Designing a minibinder against a bacterial PIN domain toxin

The target is the toxin of a bacterial toxin-antitoxin system and contains a PIN domain. Its sequence is: MIDLVLDANVALDWFLPSEVGIAYSAPLADAVSKGQVRFHVPLHFDVEVCGQLVKTHRRKPEPYSKKWLDTCLDTLDVLPVDTHAIGVNFKVLGDLASAYGLTVYDVPYFHLARMLGIPIASRDRGIIAACKSWNMVHWQPSV

The starting design is a minibinder of 89 residues: MRRRRFKGVMYFEPEDLEYLIELAKDLLKMMLNDKGVKVEDIDEIEVEVEVDENGFYVITVYIYAYVDDDLEIEANKGSYEFEDEDEEE

This is the structural model for those sequences.
Amino acid sequence: MIDLVLDANVALDWFLPSEVGIAYSAPLADAVSKGQVRFHVPLHFDVEVCGQLVKTHRRKPEPYSKKWLDTCLDTLDVLPVDTHAIGVNFKVLGDLASAYGLTVYDVPYFHLARMLGIPIASRDRGIIAACKSWNMVHWQPSV
Amino acid sequence: MRRRRFKGVMYFEPEDLEYLIELAKDLLKMMLNDKGVKVEDIDEIEVEVEVDENGFYVITVYIYAYVDDDLEIEANKGSYEFEDEDEEE
Repeated sequence: MIDLVLDANVALDWFLPSEVGIAYSAPLADAVSKGQVRFHVPLHFDVEVCGQLVKTHRRKPEPYSKKWLDTCLDTLDVLPVDTHAIGVNFKVLGDLASAYGLTVYDVPYFHLARMLGIPIASRDRGIIAACKSWNMVHWQPSV
Repeated sequence: MRRRRFKGVMYFEPEDLEYLIELAKDLLKMMLNDKGVKVEDIDEIEVEVEVDENGFYVITVYIYAYVDDDLEIEANKGSYEFEDEDEEE
């Protein structure tokens, strides 16, 4: 059992796959199905992932049908996820964005990984660079 | 315990099919685990692949597993279908 912070882009890869996203994110689905992983996310993870899926359905209801959307959302509801409130005010959030070199939207994911001392699963280049700068583990699929 | 069949249908844009098949299996296993069906109780997995009118891979996964007789699993909830073995497609 390992604990990971889960970036929205990894969860989205399971439903909107790309060649690069599948290679990185599909092994995590396998690990979850075997009870080997538990995820940790900030509060806005649900809105971010669900919002992107709903937007995709609305913009292109063919081929991204309501049936497709319901399947995605039903699957997300069963992920082994702990949701964390990051107790920071607006000034602290902005200062962290500067310190980490991240967008404000990415800060809660990276900051959570730092606070918990656990790896982060993400394909975001900013988060990957921040992991190097702050000596945090960027989760990699096994070879 | 009784042997039951669980059906999941997943939709993907065309990518590496081998990866997508394994992903579809894993997604259904996650759903079953949430419903109390353990991975070690899975007996058989069957997969069917079609391409729909929009060019999507439509991957149907059938998982056969042993389940306690008194375990209630809601059939046809949402995008997943759960059937007794005696009621095949």

The site spans two stretches of the target, W14 to G35 and K60 to L79. These mix nonpolar side chains such as W14, I22 and V78 with acids such as E19, D30 and D74. The binder meets them with its first helix, its first and third strands, and several loops. Every structure and outcome here is computed rather than measured, with each effect judged by comparing predicted interfaces.

What happens when the starting design takes F12L in its first strand and D26E in its first helix?

Prediction: The variant is a poorer predicted binder. Binder F12 had rested on target P17, and binder D26 on target A29, D30 and S33. The model now cannot place the binder reliably, and neither substitution can be singled out.

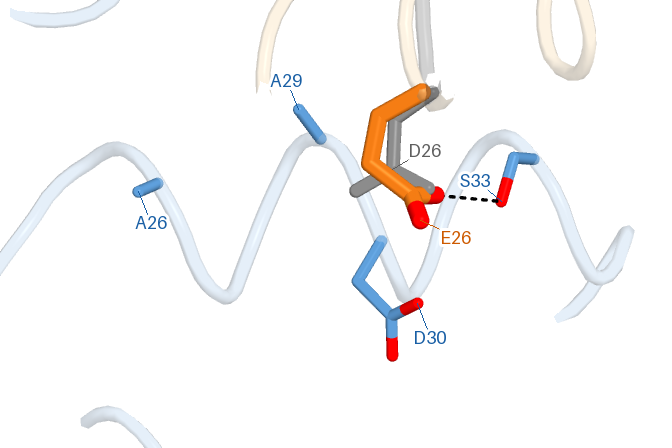
D26E near target A26, A29, D30 and S33, with the old side chain gray, the new one orange and the target's residues blue. The close-ups each come from a single predicted structure, whose polar contacts are dashed; a bond that most other predictions lack is treated as absent in the text.

How does the starting design respond to M30Q in the first helix?

Prediction: It becomes far less likely to bind, by the model. Binder M30 had nestled against target A29, V32 and S33, and with glutamine no dependable complex emerges. A polar amide probably suits this largely nonpolar patch badly.

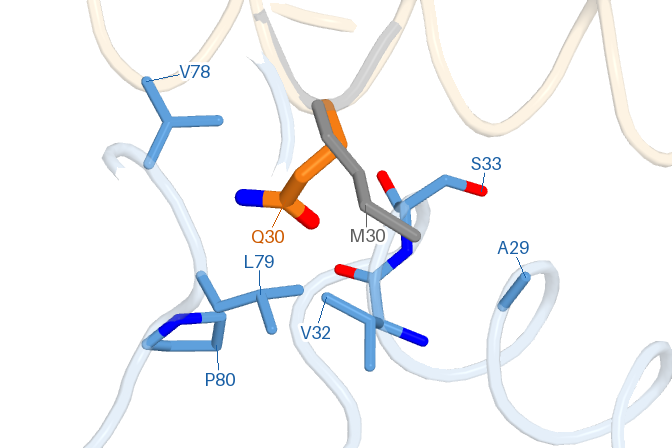
M30Q, overlaid on the earlier pose, among target A29, V32, S33 and V78.

And if the helix takes D26N alone?

Prediction: This is a better predicted binder, and D26N is carried forward in the best design so far. Binder D26 sat close to another negative charge, target D30. Asparagine still touches target A29 and D30 and hydrogen bonds to target S33, so it plausibly removes repulsion while preserving the fit.

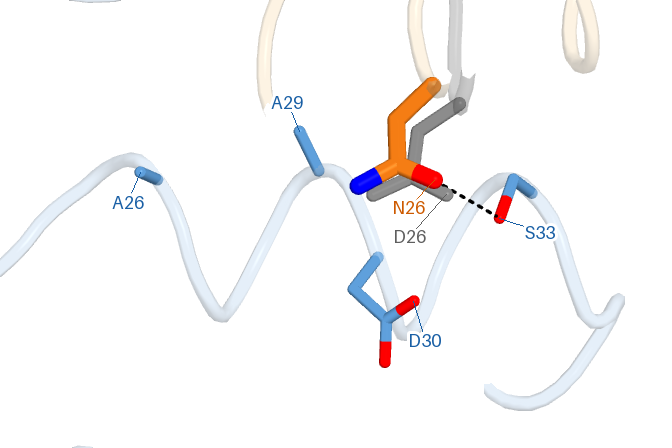
D26N beside target A26, A29, D30 and S33.

What comes of adding E15K, in the loop before the helix, and L27Y, within it?

Prediction: The pair is inferior by the score. Binder position 15 trades target S18 and E19, including a hydrogen bond to the E19 backbone, for P17. The tyrosine keeps leucine's contacts with target F15 and T75 and bonds to the target W14 backbone. Binder F12 and L20 both lose target P17, which may offset that gain.

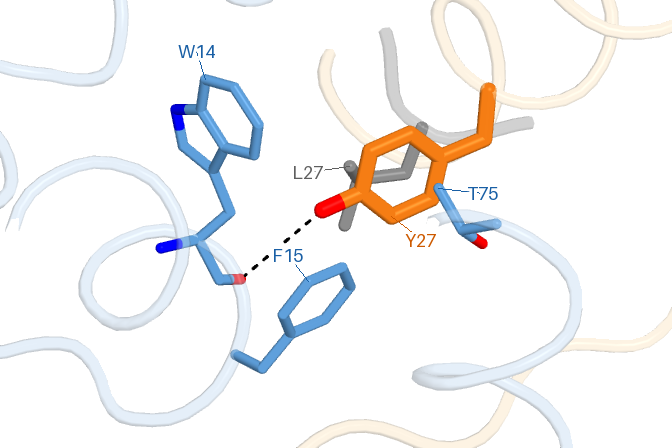
L27Y with target W14, F15 and T75.

What does E15N do by itself?

Prediction: We expect a weaker binder. Asparagine removes a negative charge near target E19, touches target I22 and bonds to the target P17 backbone. It also gives up glutamate's hold on target S18 and E19, which may be worth more.

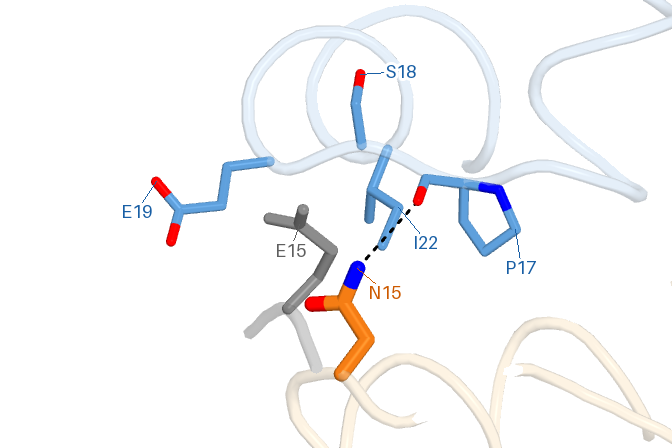
E15N alongside target P17, S18, E19 and I22.

How does E15K fare with F56E, in the third strand?

Prediction: The variant is about level by the score and is not kept. The lysine only grazes target P17, while binder position 56 exchanges packing on target P63 and Y64 for a hydrogen bond to target S65. The binder shifts, and new contacts from its first strand to target K67 and T71 may compensate.

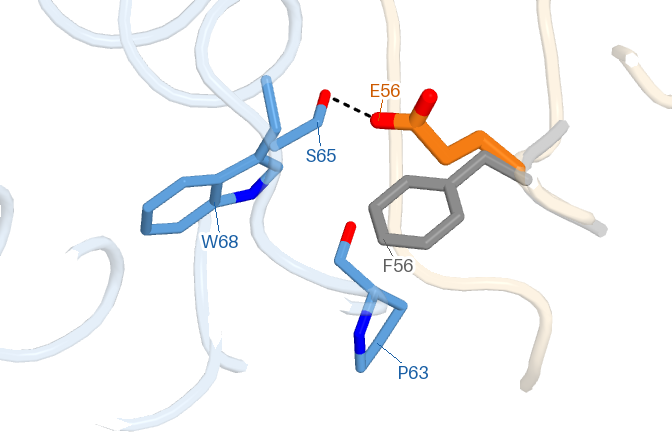
F56E near target P63, S65 and W68, with the old binder overlaid on the new pose.

What about L20V in the helix with G78S in a later loop?

Prediction: Binding is less likely, by the model. The shorter valine loses leucine's contacts with target P17 and I22. Serine adds a hydrogen bond to target D70, which glycine hardly reached. Lost packing may outweigh that bond, though the trial does not separate them.

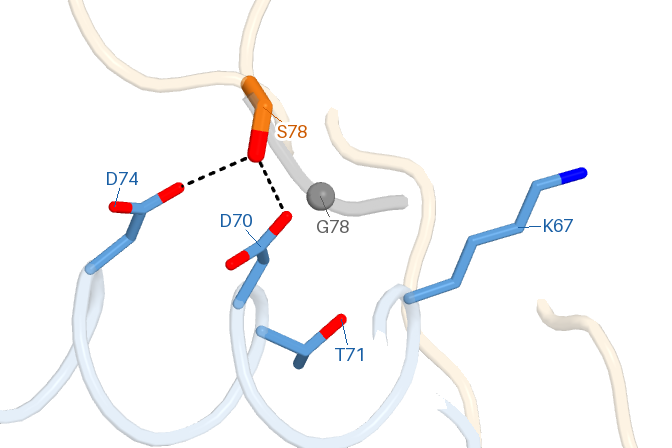
G78S facing target K67, D70, T71 and D74.

What if E15D shortens the loop's acid?

Prediction: The result is a poorer predicted binder, with no trustworthy placement. Aspartate may be too short to reproduce glutamate's bond to the target E19 backbone, but there are no new contacts to confirm this.

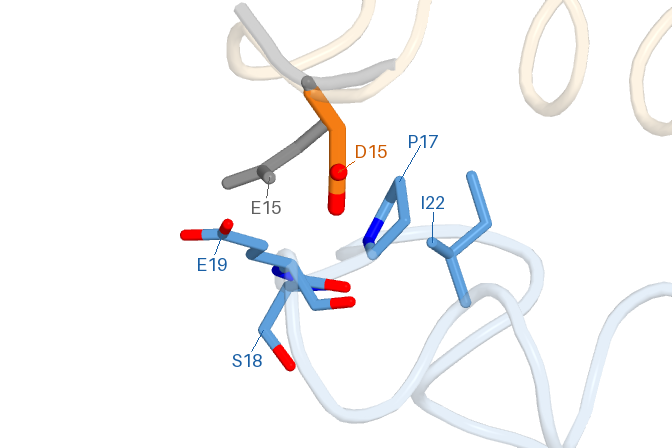
E15D, overlaid on the earlier pose, beside target P17, S18, E19 and I22.

Where do Y19F and D34N, at opposite ends of the helix, lead?

Prediction: Together they are expected to weaken binding. Without its hydroxyl, binder residue 19 no longer sits steadily on target I22 and A23, and binder residue 34 moves from target V78 to P80. Either change could be responsible.

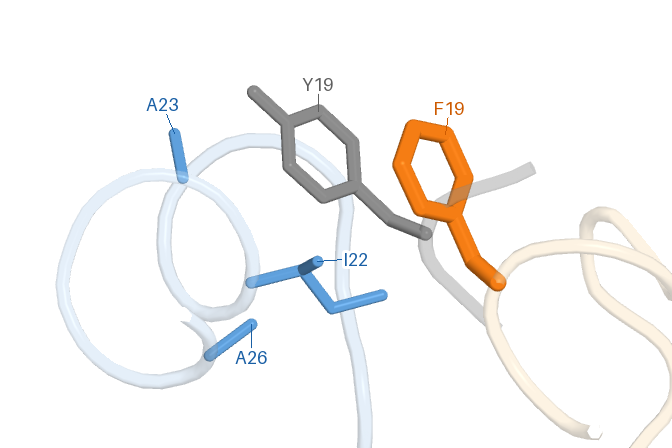
Y19F near target I22, A23 and A26.

What is the effect of the loop substitutions V39A and K77I?

Prediction: By the score, the design is inferior. Binder position 39 loses a faint touch on target S33, and binder position 77 just brushes target D74 before and after. Such marginal contacts do not explain the result.

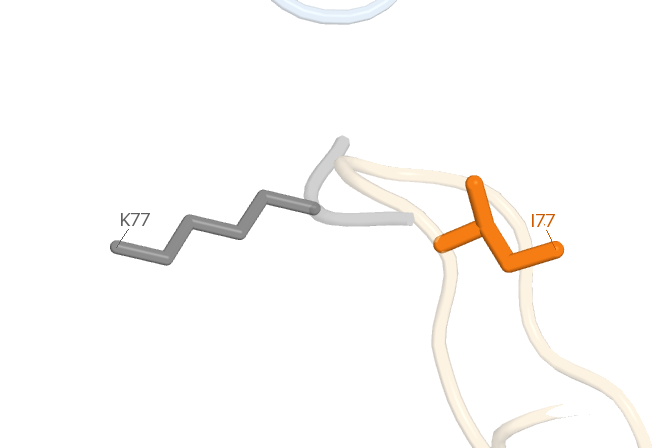
K77I, with the old binder overlaid on the new pose and no target residue close enough to draw.

What happens when Y80F removes a hydroxyl from a binder loop?

Prediction: The model rates this variant less likely to bind. Tyrosine lay against target T71 and hydrogen bonded to target T75, whereas phenylalanine merely skims target D74. The hydroxyl seems to anchor the ring.

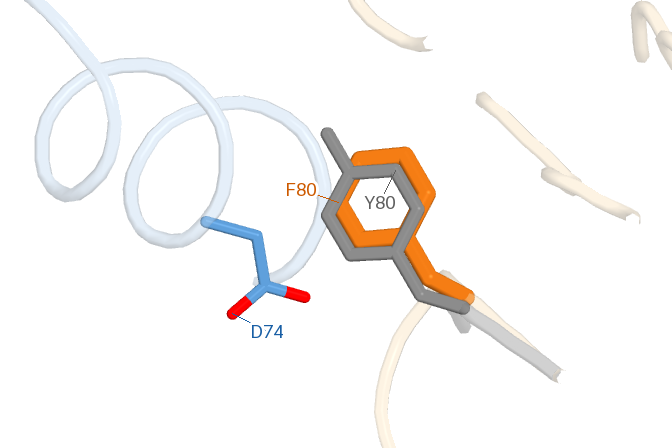
Y80F near target D74, with the old binder overlaid on the new pose.

Back in the helix, how does N26T compare?

Prediction: Threonine gives a poorer predicted binder. It retains target A29 but loses the contact with target D30 and the bond to target S33. Neutrality alone appears insufficient, and asparagine's reach probably matters too.

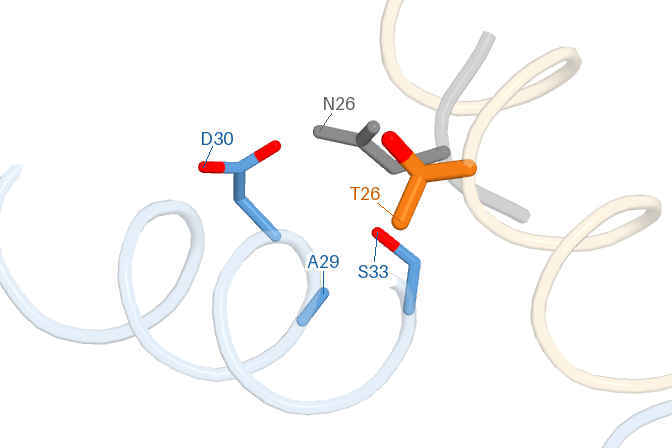
N26T beside target A29, D30 and S33.

What does F12E do in the first strand?

Prediction: This is expected to be a far weaker binder, and the model finds no convincing arrangement. The ring that lay on target P17 becomes a charged group, which is probably costly to bury there.

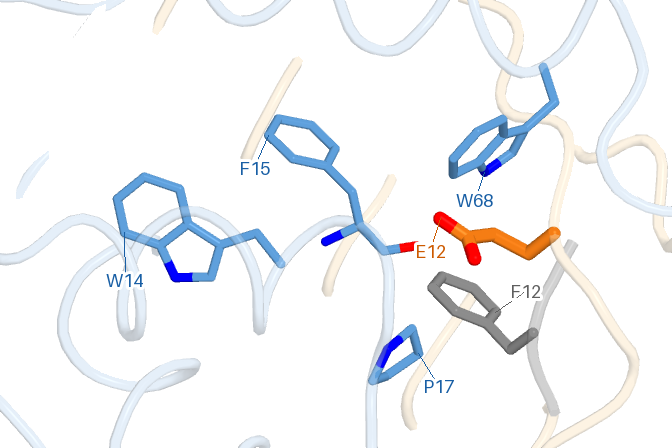
F12E among target W14, F15, P17 and W68.

What if E15F puts a ring in the loop?

Prediction: Predicted binding is about unchanged, and glutamate stays. The ring covers target P17, S18, E19 and I22 but cannot make glutamate's hydrogen bond, and binder F12 and L20 lose target P17. Gains and losses may cancel.

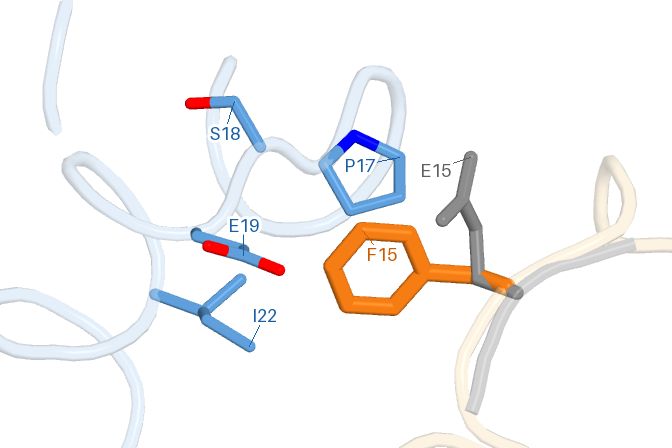
E15F near target P17, S18, E19 and I22, with the old binder overlaid on the new pose.

How does the first strand take Y11I?

Prediction: The variant is superior by the score, so Y11I joins D26N in the best design so far. Binder position 11 switches from target W68 to P63, and binder Y80 regains target D74. A compact nonpolar side chain may fit well against the proline.

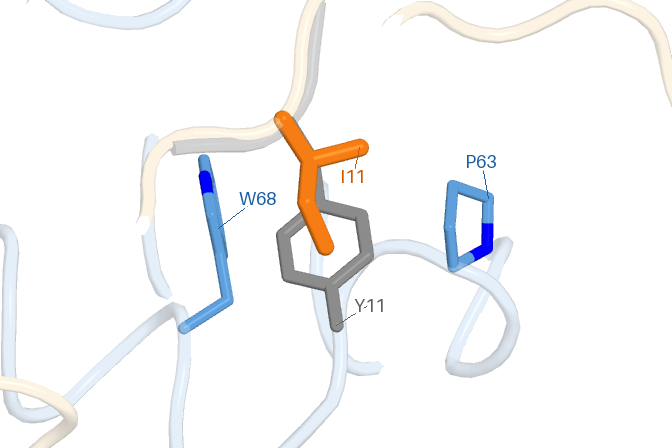
Y11I with target P63 and W68.

What follows from adding E15L in the loop and N33R in the helix?

Prediction: The design is expected to be a stronger binder, and both substitutions are kept. Leucine lies against target P17, S18 and E19, giving up the backbone hydrogen bond but also the charge clash with E19. Arginine reaches target G35, where asparagine had no lasting contact. Either or both may supply the gain.

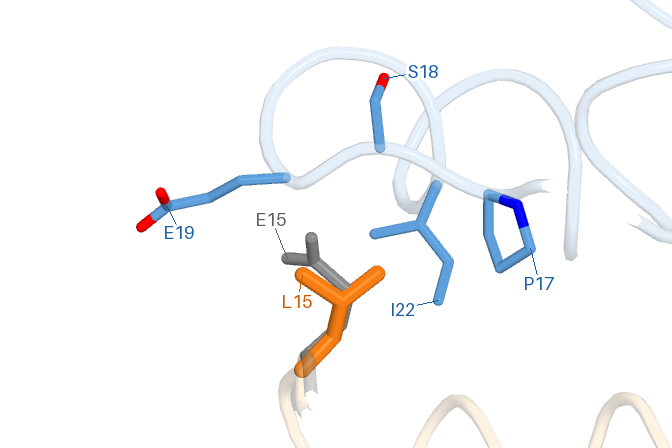
E15L alongside target P17, S18, E19 and I22.

The overall best design carries Y11I, E15L, D26N and N33R. It is a far better predicted binder than the start, and its interface is modelled with confidence. Its sequence is: MRRRRFKGVMIFEPLDLEYLIELAKNLLKMMLRDKGVKVEDIDEIEVEVEVDENGFYVITVYIYAYVDDDLEIEANKGSYEFEDEDEEE

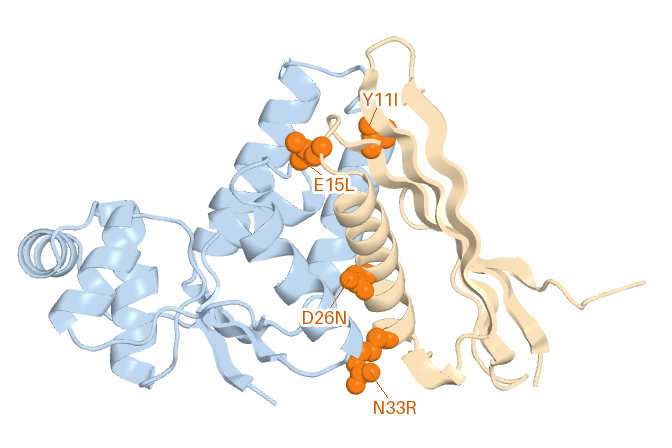
The whole final complex, with the target pale blue, the binder pale orange and the side chains that differ from the start as orange spheres.

So what does this target want from a binder? The predictions favor nonpolar anchors, above all binder F12 against target F15 and P17, and binder M30 against target A29, V32 and S33. Along the helix, binder Y19, L20, L23 and L27 extend that surface, though none is tested alone. At binder position 11, isoleucine is favored over tyrosine.

The favored polar groups are neutral and reach a hydrogen bond partner: binder N26 to target S33, and binder Y80 to target T75. Binder L15 and R33 are favored as a pair. The predictions argue against an acid at binder position 12 or 26, glutamine at 30, threonine at 26, short polar side chains at 15, and losing the hydroxyl at 80.